Client: What surface of the target does the binder cover?

Consultant: A mostly helical face of a hemerythrin-like metal-binding protein from Geobacteraceae, where aliphatic and aromatic side chains lie among polar and charged ones. Every structure here, and every gain, loss or tie, is a computed estimate rather than a measurement.

Client: The target sequence is: MPSITWCFDYSVGIPEMDQHNQQFIKLVNIICQQFTQGGVESRSVLLNTLVSLSRFHFKYEERWMAKVGYPELSGHKKEHDVFMNRIVSCAEGDAEDDDQLLQFLLDWTLEHLTLHNPKVKPYASECCG

The starting design, a 91-residue minibinder, is: MSKKKRRKRKKLKKKIKRLERMLDELYEEADDFIDDADDGDDKDVDPVVERRELLEMAREILEKARRINPKNRRVRVLIELIEILMDFLKP

How does it sit?

Consultant: Its first and third helices lie against the target. The first reaches target residues from Asn48 to Lys59, while the third runs along Gln19 to Gln37 and also meets Leu46, Leu53, Phe56 and His57. Each trial edits the binder and is compared with the incumbent, the best design so far.

Client: What does Asp87Asn do?

Consultant: It ranks better and becomes the incumbent. In the third helix, both residues make a backbone hydrogen bond with target Gln19 and rest against Gln23. Those unchanged contacts don't explain the gain, though a neutral amide may be easier to shield from water than a carboxylate.

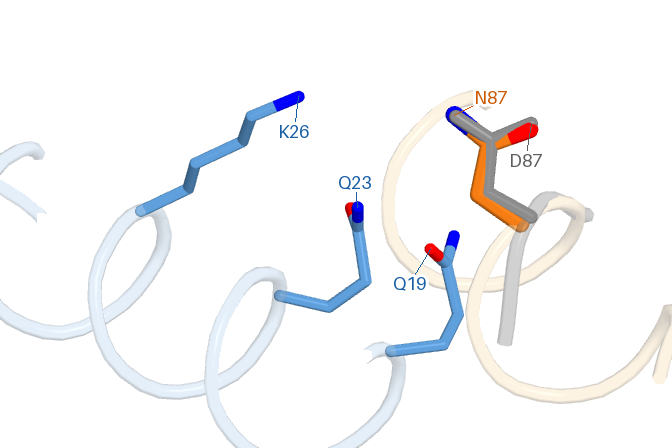
Asp87Asn near target Gln19, Gln23 and Lys26, with the old side chain gray, the new one orange and target residues blue. Only one of the repeated predictions is pictured each time, with dashes for its possible hydrogen bonds; the text follows the consensus of the predictions, so the two can differ.

Client: And Glu20Ala with Asp41Asn?

Consultant: The pair ranks about the same, so the incumbent stays. Neither binder position, 20 in the first helix or 41 in a loop, holds a steady contact with the target before or after.

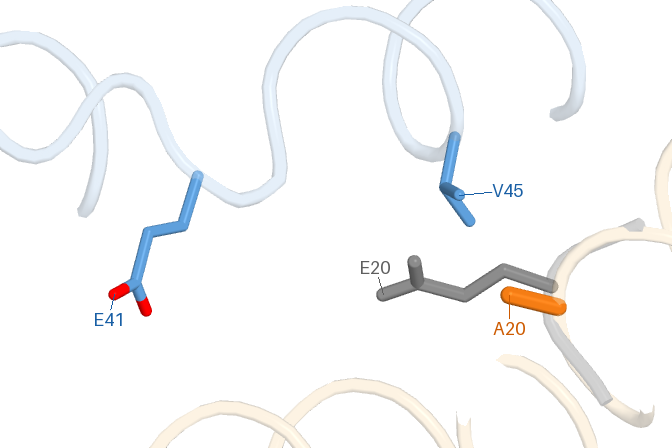
Glu20Ala, with target Glu41 and Val45.

Client: How does Ile84Lys fare?

Consultant: It is predicted to bind far worse. Ile84, in the third helix, lies against target Lys26 and Leu27, and with lysine the binder cannot be placed reliably. A positive charge probably suits neither the greasy leucine nor the like-charged lysine.

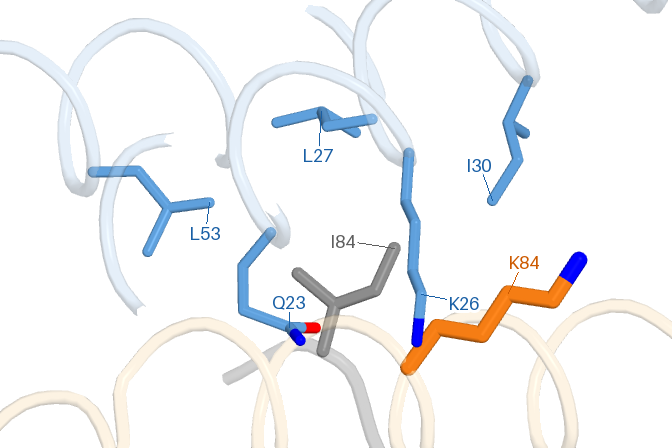
Ile84Lys laid onto the earlier design's pose, with target Gln23, Lys26, Leu27, Ile30 and Leu53.

Client: What about Leu81Glu?

Consultant: This ranks far worse. Leu81, a turn earlier in that helix, nestles against target Val45 and Leu46. Glutamate leaves the pose uncertain, plausibly because those hydrocarbon side chains offer nothing to replace the water around its charge.

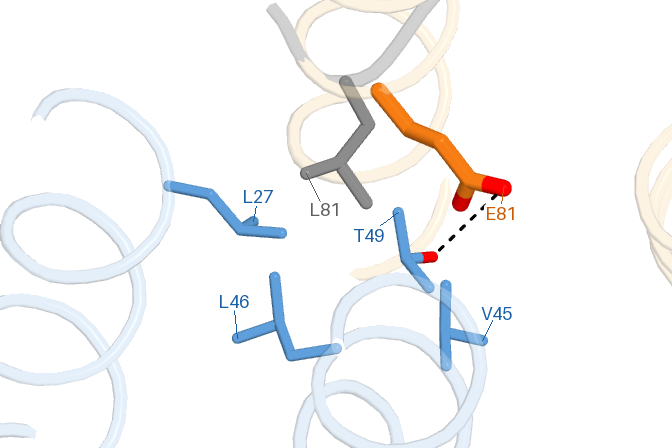
Leu81Glu, with target Leu27, Val45, Leu46 and Thr49.

Client: Arg73Tyr together with Leu81His?

Consultant: Predicted binding is far worse, with no dependable pose. In the incumbent's third helix, Arg73 hydrogen-bonds to target Gln37, and Leu81 covers Val45 and Leu46. A polar ring on that nonpolar patch is a reasonable suspect, but either edit could be responsible.

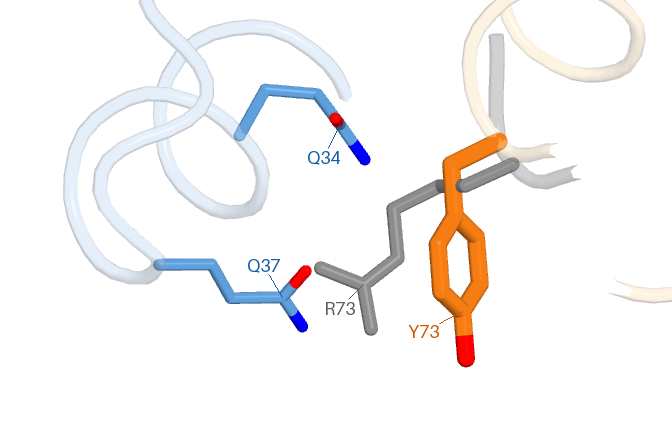
Arg73Tyr laid onto the earlier design's pose, with target Gln34 and Gln37.

Client: What comes of Leu78Asn and Glu80Thr?

Consultant: They rank worse. In the third helix, Asn78 trades leucine's faint touch on target Val45 for a hydrogen bond to Glu41, while Thr80 keeps glutamate's contact with Ile30. Binder Tyr27 shifts toward target Val45, losing Asn48 and its hydrogen bond to Thr49. That rearrangement may cost more than the new bond provides.

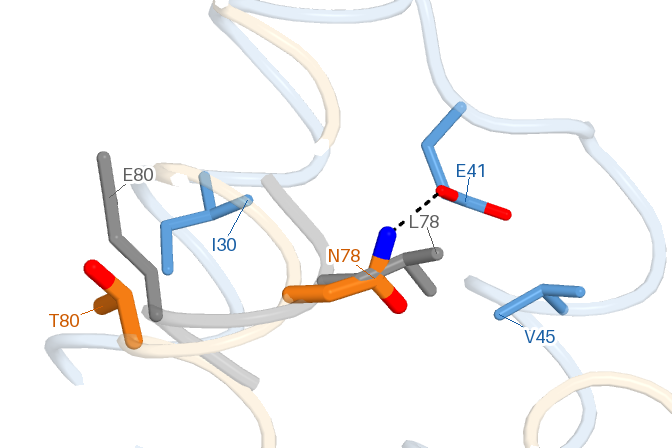
Glu80Thr and Leu78Asn, with target Ile30, Glu41 and Val45.

Client: And Asp41Ala plus Glu83Gln?

Consultant: The ranking hardly moves. Binder loop position 41 still has no lasting contact, and position 83 in the third helix only grazes target Gln23 as either residue. These peripheral charges appear to matter little.

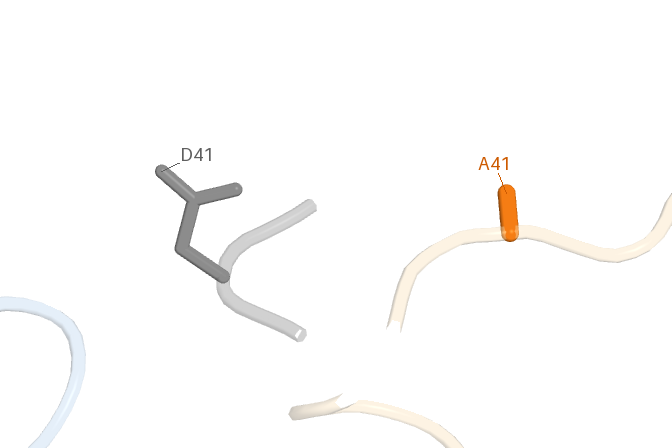
Asp41Ala, with the old binder laid onto the new pose and no target residue close enough to draw.

Client: How about Tyr27Phe with Glu80Phe?

Consultant: They rank level with the incumbent. Without its hydroxyl, first-helix residue 27 loses the hydrogen bond to target Thr49 and its packing on Asn48 and Thr49, keeping Ser52. Phe80 meets target Ile30 as glutamate does, and binder Arg73 loses its bond to Gln37. Either those losses are cheap or the new ring at 80 offsets them.

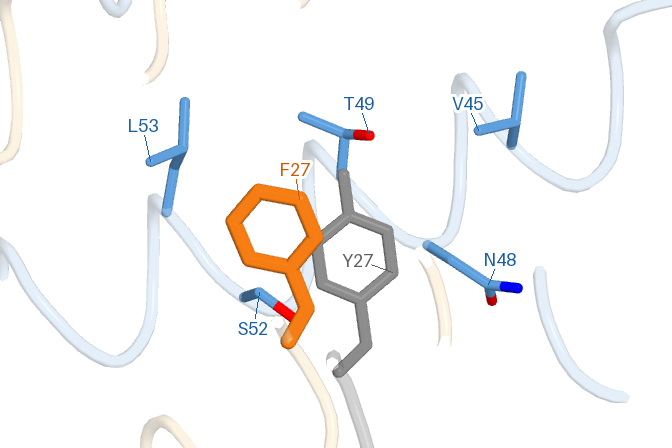
Tyr27Phe, with target Val45, Asn48, Thr49, Ser52 and Leu53.

Client: What do Asp42Pro and Val77Ile give?

Consultant: The pair is predicted to bind better, and both edits are carried forward. Pro42 brings a previously unengaged binder loop position against target Tyr60. In the third helix, the longer Ile77 keeps valine's contact with target Gln34 and also reaches Ser42 and Leu46. Both add nonpolar surface, so either could account for the gain.

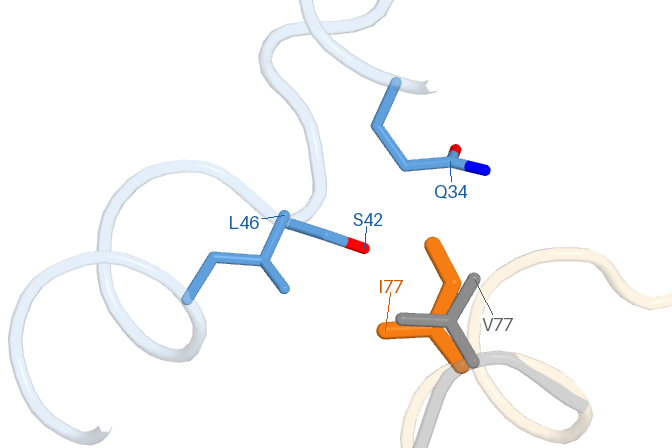
Val77Ile, with target Gln34, Ser42 and Leu46.

Client: Leu81Phe and Leu89Met?

Consultant: That variant ranks far worse and has no trustworthy pose. In the incumbent, Leu81 sits on target Val45 and Leu46, and Leu89, late in the same helix, on Phe56. Both replacements are hydrophobic, so shape may be the trouble. Position 81 could need leucine's particular fit, though the methionine's effect cannot be separated.

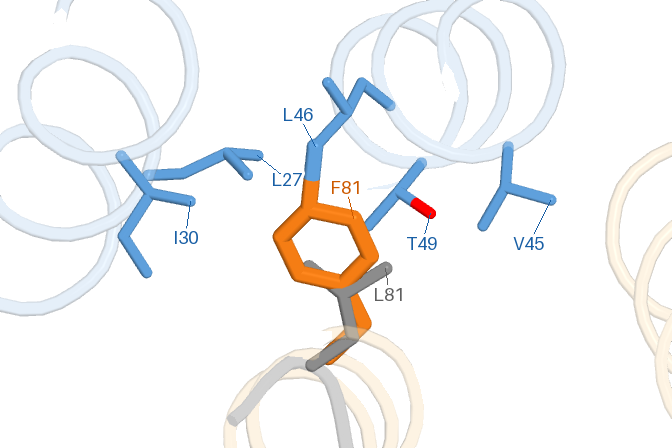
Leu81Phe, with target Leu27, Ile30, Val45, Leu46 and Thr49.

Client: What happens with Ala37Leu?

Consultant: It is predicted to bind far better and becomes the incumbent. Alanine, in the first helix, scarcely reaches target Arg63, whereas leucine packs against it, probably using the arginine's hydrocarbon stem. The wider interface seems to tighten too: binder Phe33 meets target Phe56, Asp38 meets Lys59, and Arg51 forms a salt bridge with Glu16, although binder Ile77 slips off Leu46.

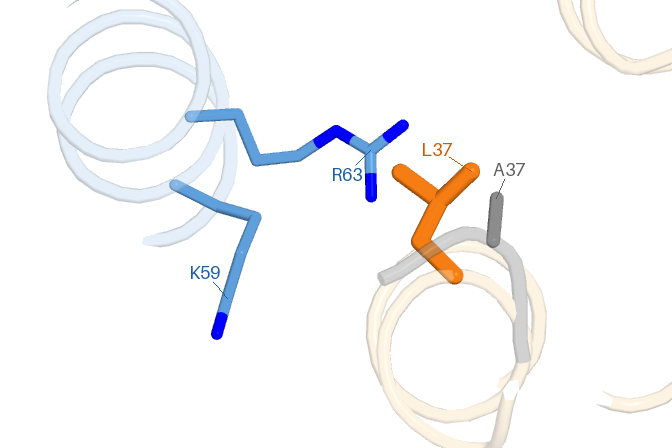
Ala37Leu, with target Lys59 and Arg63.

Client: And Phe88Met?

Consultant: It ranks about the same and is not kept. Phe88, in the third helix, touches target His20, Gln23, Leu53, Phe56 and His57. Methionine gives up Leu53 and His57 but finds Phe24. Binder Asp31 also switches its salt bridge from target Arg55 to Lys59. The exchanges apparently balance in this design.

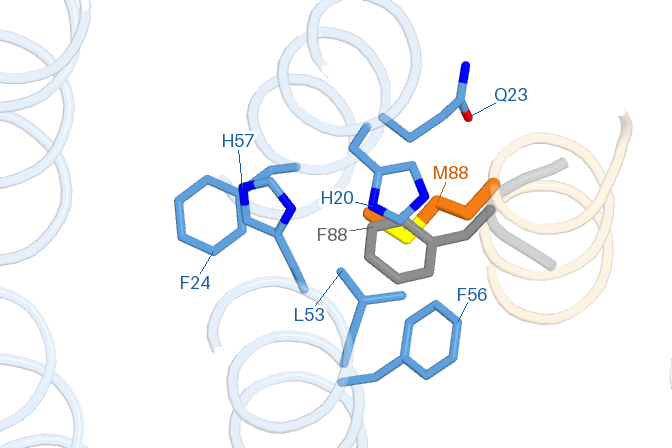
Phe88Met, with target His20, Gln23, Phe24, Leu53, Phe56 and His57.

Client: What about Ile34Leu with Lys43Asp?

Consultant: Together they rank better, giving a new incumbent. In the first helix, Leu34 keeps isoleucine's contacts with target Phe56 and Lys59 and adds Arg55, while binder Phe33 and Leu37 gain Tyr60. Binder loop position 43 stays clear of the target. Leucine's different branching may seat the helix more snugly, but the charge reversal could also contribute.

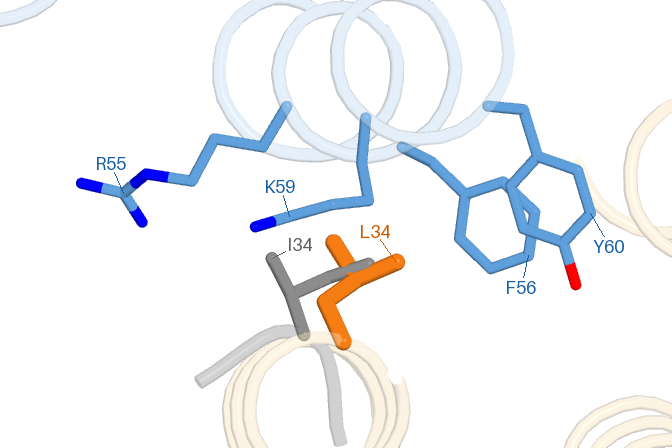
Ile34Leu, with target Arg55, Phe56, Lys59 and Tyr60.

Client: How do Leu37Asp and Pro91Lys fare?

Consultant: They are predicted to bind far worse. Leu37 lies on target Tyr60 and Arg63, with a backbone hydrogen bond to the latter, while aspartate only brushes Arg63 despite their opposite charges. Binder Asp38 loses its salt bridge to target Lys59, though Asp35 gains one. The binder's terminal position 91 makes no steady contact either way, so lost packing at 37 is the likelier cause.

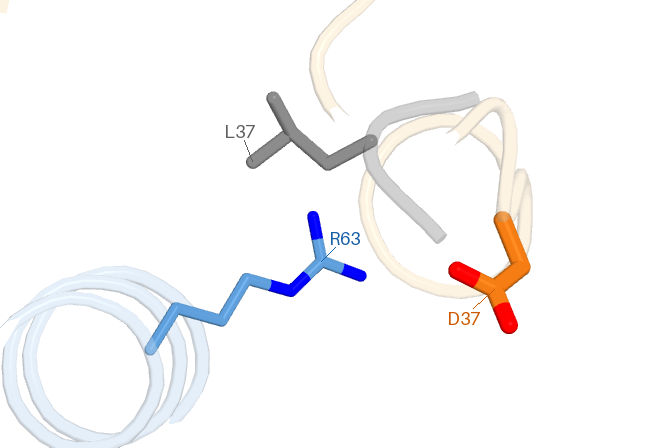
Leu37Asp, with the old binder laid onto the new pose and target Arg63 drawn.

Client: Glu80Gln plus Ile84Val?

Consultant: The ranking is essentially unchanged. Gln80 loosens from target Ile30, just skimming it and Gln34. Val84 keeps target Gln23 and Lys26 but falls short of Leu27. Unlike lysine, valine preserves isoleucine's branched, nonpolar character, which may be why it is tolerated.

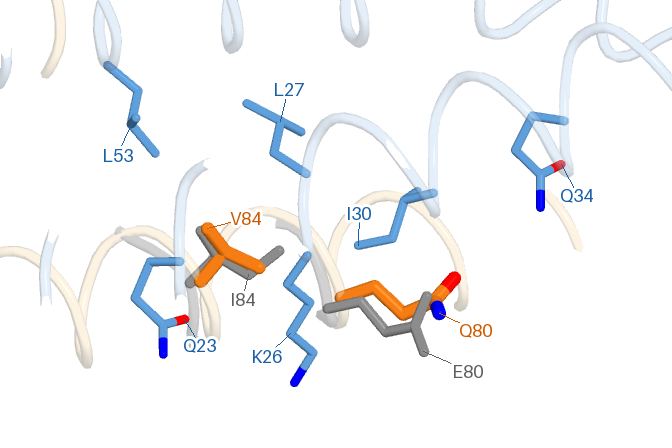
Ile84Val and Glu80Gln, with target Gln23, Lys26, Leu27, Ile30, Gln34 and Leu53.

Client: What does Phe88Met do on this incumbent?

Consultant: Here it ranks worse. Methionine again loses target Leu53 and His57, now gaining Gln23, Phe24 and a backbone hydrogen bond to His20, and binder Asp31 again leaves target Arg55 for Lys59. These changes resemble the earlier tie, so they don't explain the difference. The edit's effect seems to depend on the surrounding design.

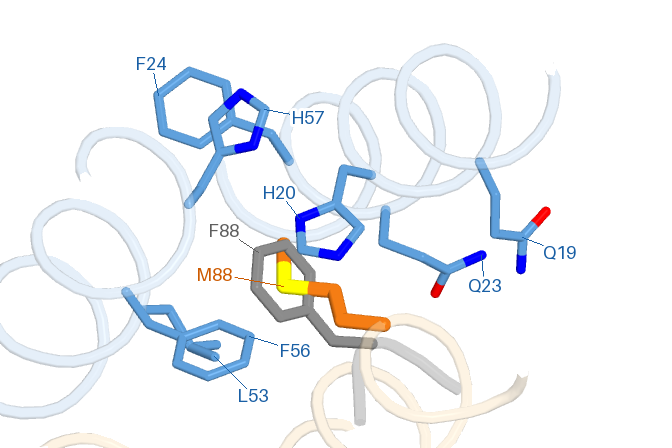
Phe88Met, with target Gln19, His20, Gln23, Phe24, Leu53, Phe56 and His57.

Client: And Leu37Ala with Leu78Met?

Consultant: Predicted binding is far worse. Ala37 lets go of target Tyr60 and Arg63, Met78 loses leucine's contact with Val45, and binder Phe33 comes away from target Phe56 and Tyr60. Since Ala37Leu alone gives a large predicted gain, reversing it probably explains much of this loss, though Met78 may add to it.

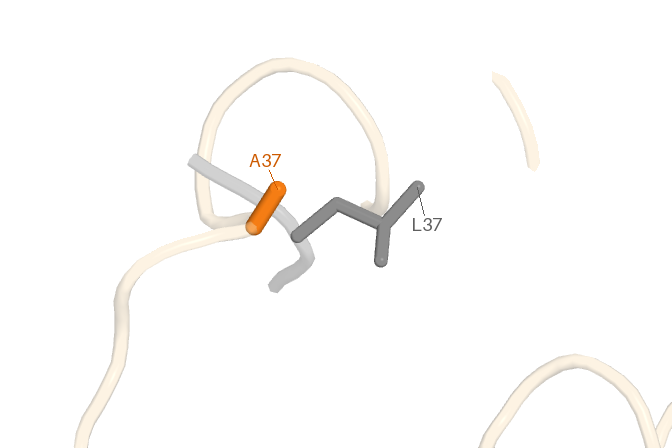
Leu37Ala, with the old binder laid onto the new pose and no target residue near enough to draw.

Client: Glu80Gln by itself?

Consultant: It ranks no differently to speak of. Glutamine rests on target Ile30 just as glutamate does, suggesting that this contact has little use for the charge.

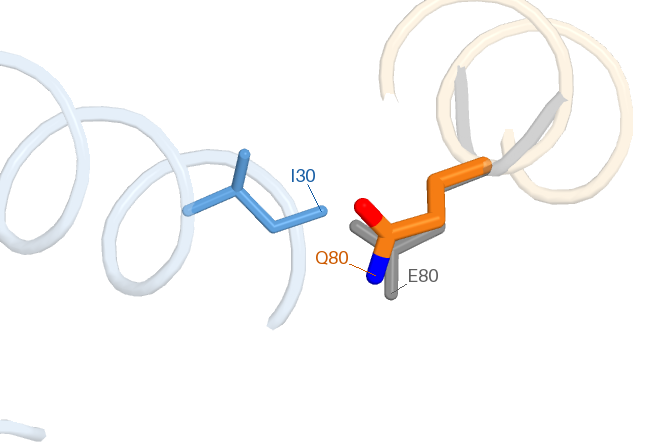
Glu80Gln, with target Ile30.

Client: What about Val48Pro with Phe88Met?

Consultant: The pair ranks worse. Binder position 48, in the second helix, stays off the target, though proline could strain that helix. Met88 again trades target Leu53 and His57 for Gln23 and Phe24, and binder Phe33 and Leu37 lose Tyr60. Methionine alone already ranks worse on this incumbent, so proline's share is unclear.

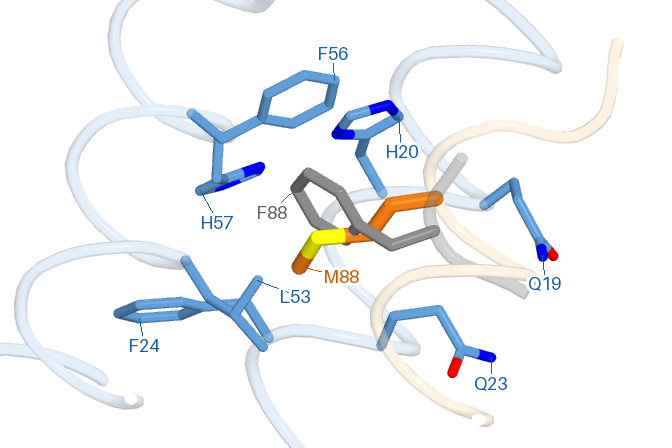
Phe88Met, with target Gln19, His20, Gln23, Phe24, Leu53, Phe56 and His57.

Client: Which design is best overall?

Consultant: The one carrying Ile34Leu, Ala37Leu, Asp42Pro, Lys43Asp, Val77Ile and Asp87Asn. It ranks far better than the start and has a confidently predicted interface. Its sequence is: MSKKKRRKRKKLKKKIKRLERMLDELYEEADDFLDDLDDGDPDDVDPVVERRELLEMAREILEKARRINPKNRRVRILIELIEILMNFLKP

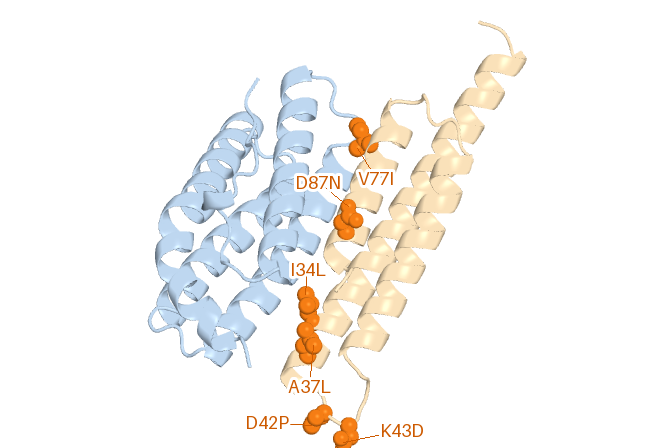
The final complex, with the target pale blue, the binder pale orange and side chains that differ from the start as orange spheres.

Client: So what does this target want from a binder?

Consultant: The predictions favor well-fitted nonpolar side chains on two helices. On the first, the clearest case is leucine at 37, against target Tyr60 and Arg63, with Phe33 and Leu34 covering target Phe56 nearby. Binder Asp31 and Asp38 supply salt bridges to target Arg55 and Lys59.

On the third helix, they favor Leu81 against target Val45, Leu46 and Thr49, isoleucine or valine at 84 beside target Lys26, and Phe88 among target His20, Leu53, Phe56 and His57. Neutral Asn87 is preferred to aspartate. Ile77, by target Gln34 and Ser42, belongs to a favorable pair, though its partner Pro42 keeps no steady contact in the final model. Binder positions 20, 41, 80 and 83 look more forgiving.

The predictions argue against charge at 81 or 84, and against alanine or aspartate at 37. Every variant replacing Leu81 ranks far worse, and methionine at 88 ties at best, so even a hydrophobic substitute needs to suit the shape of the surface it meets.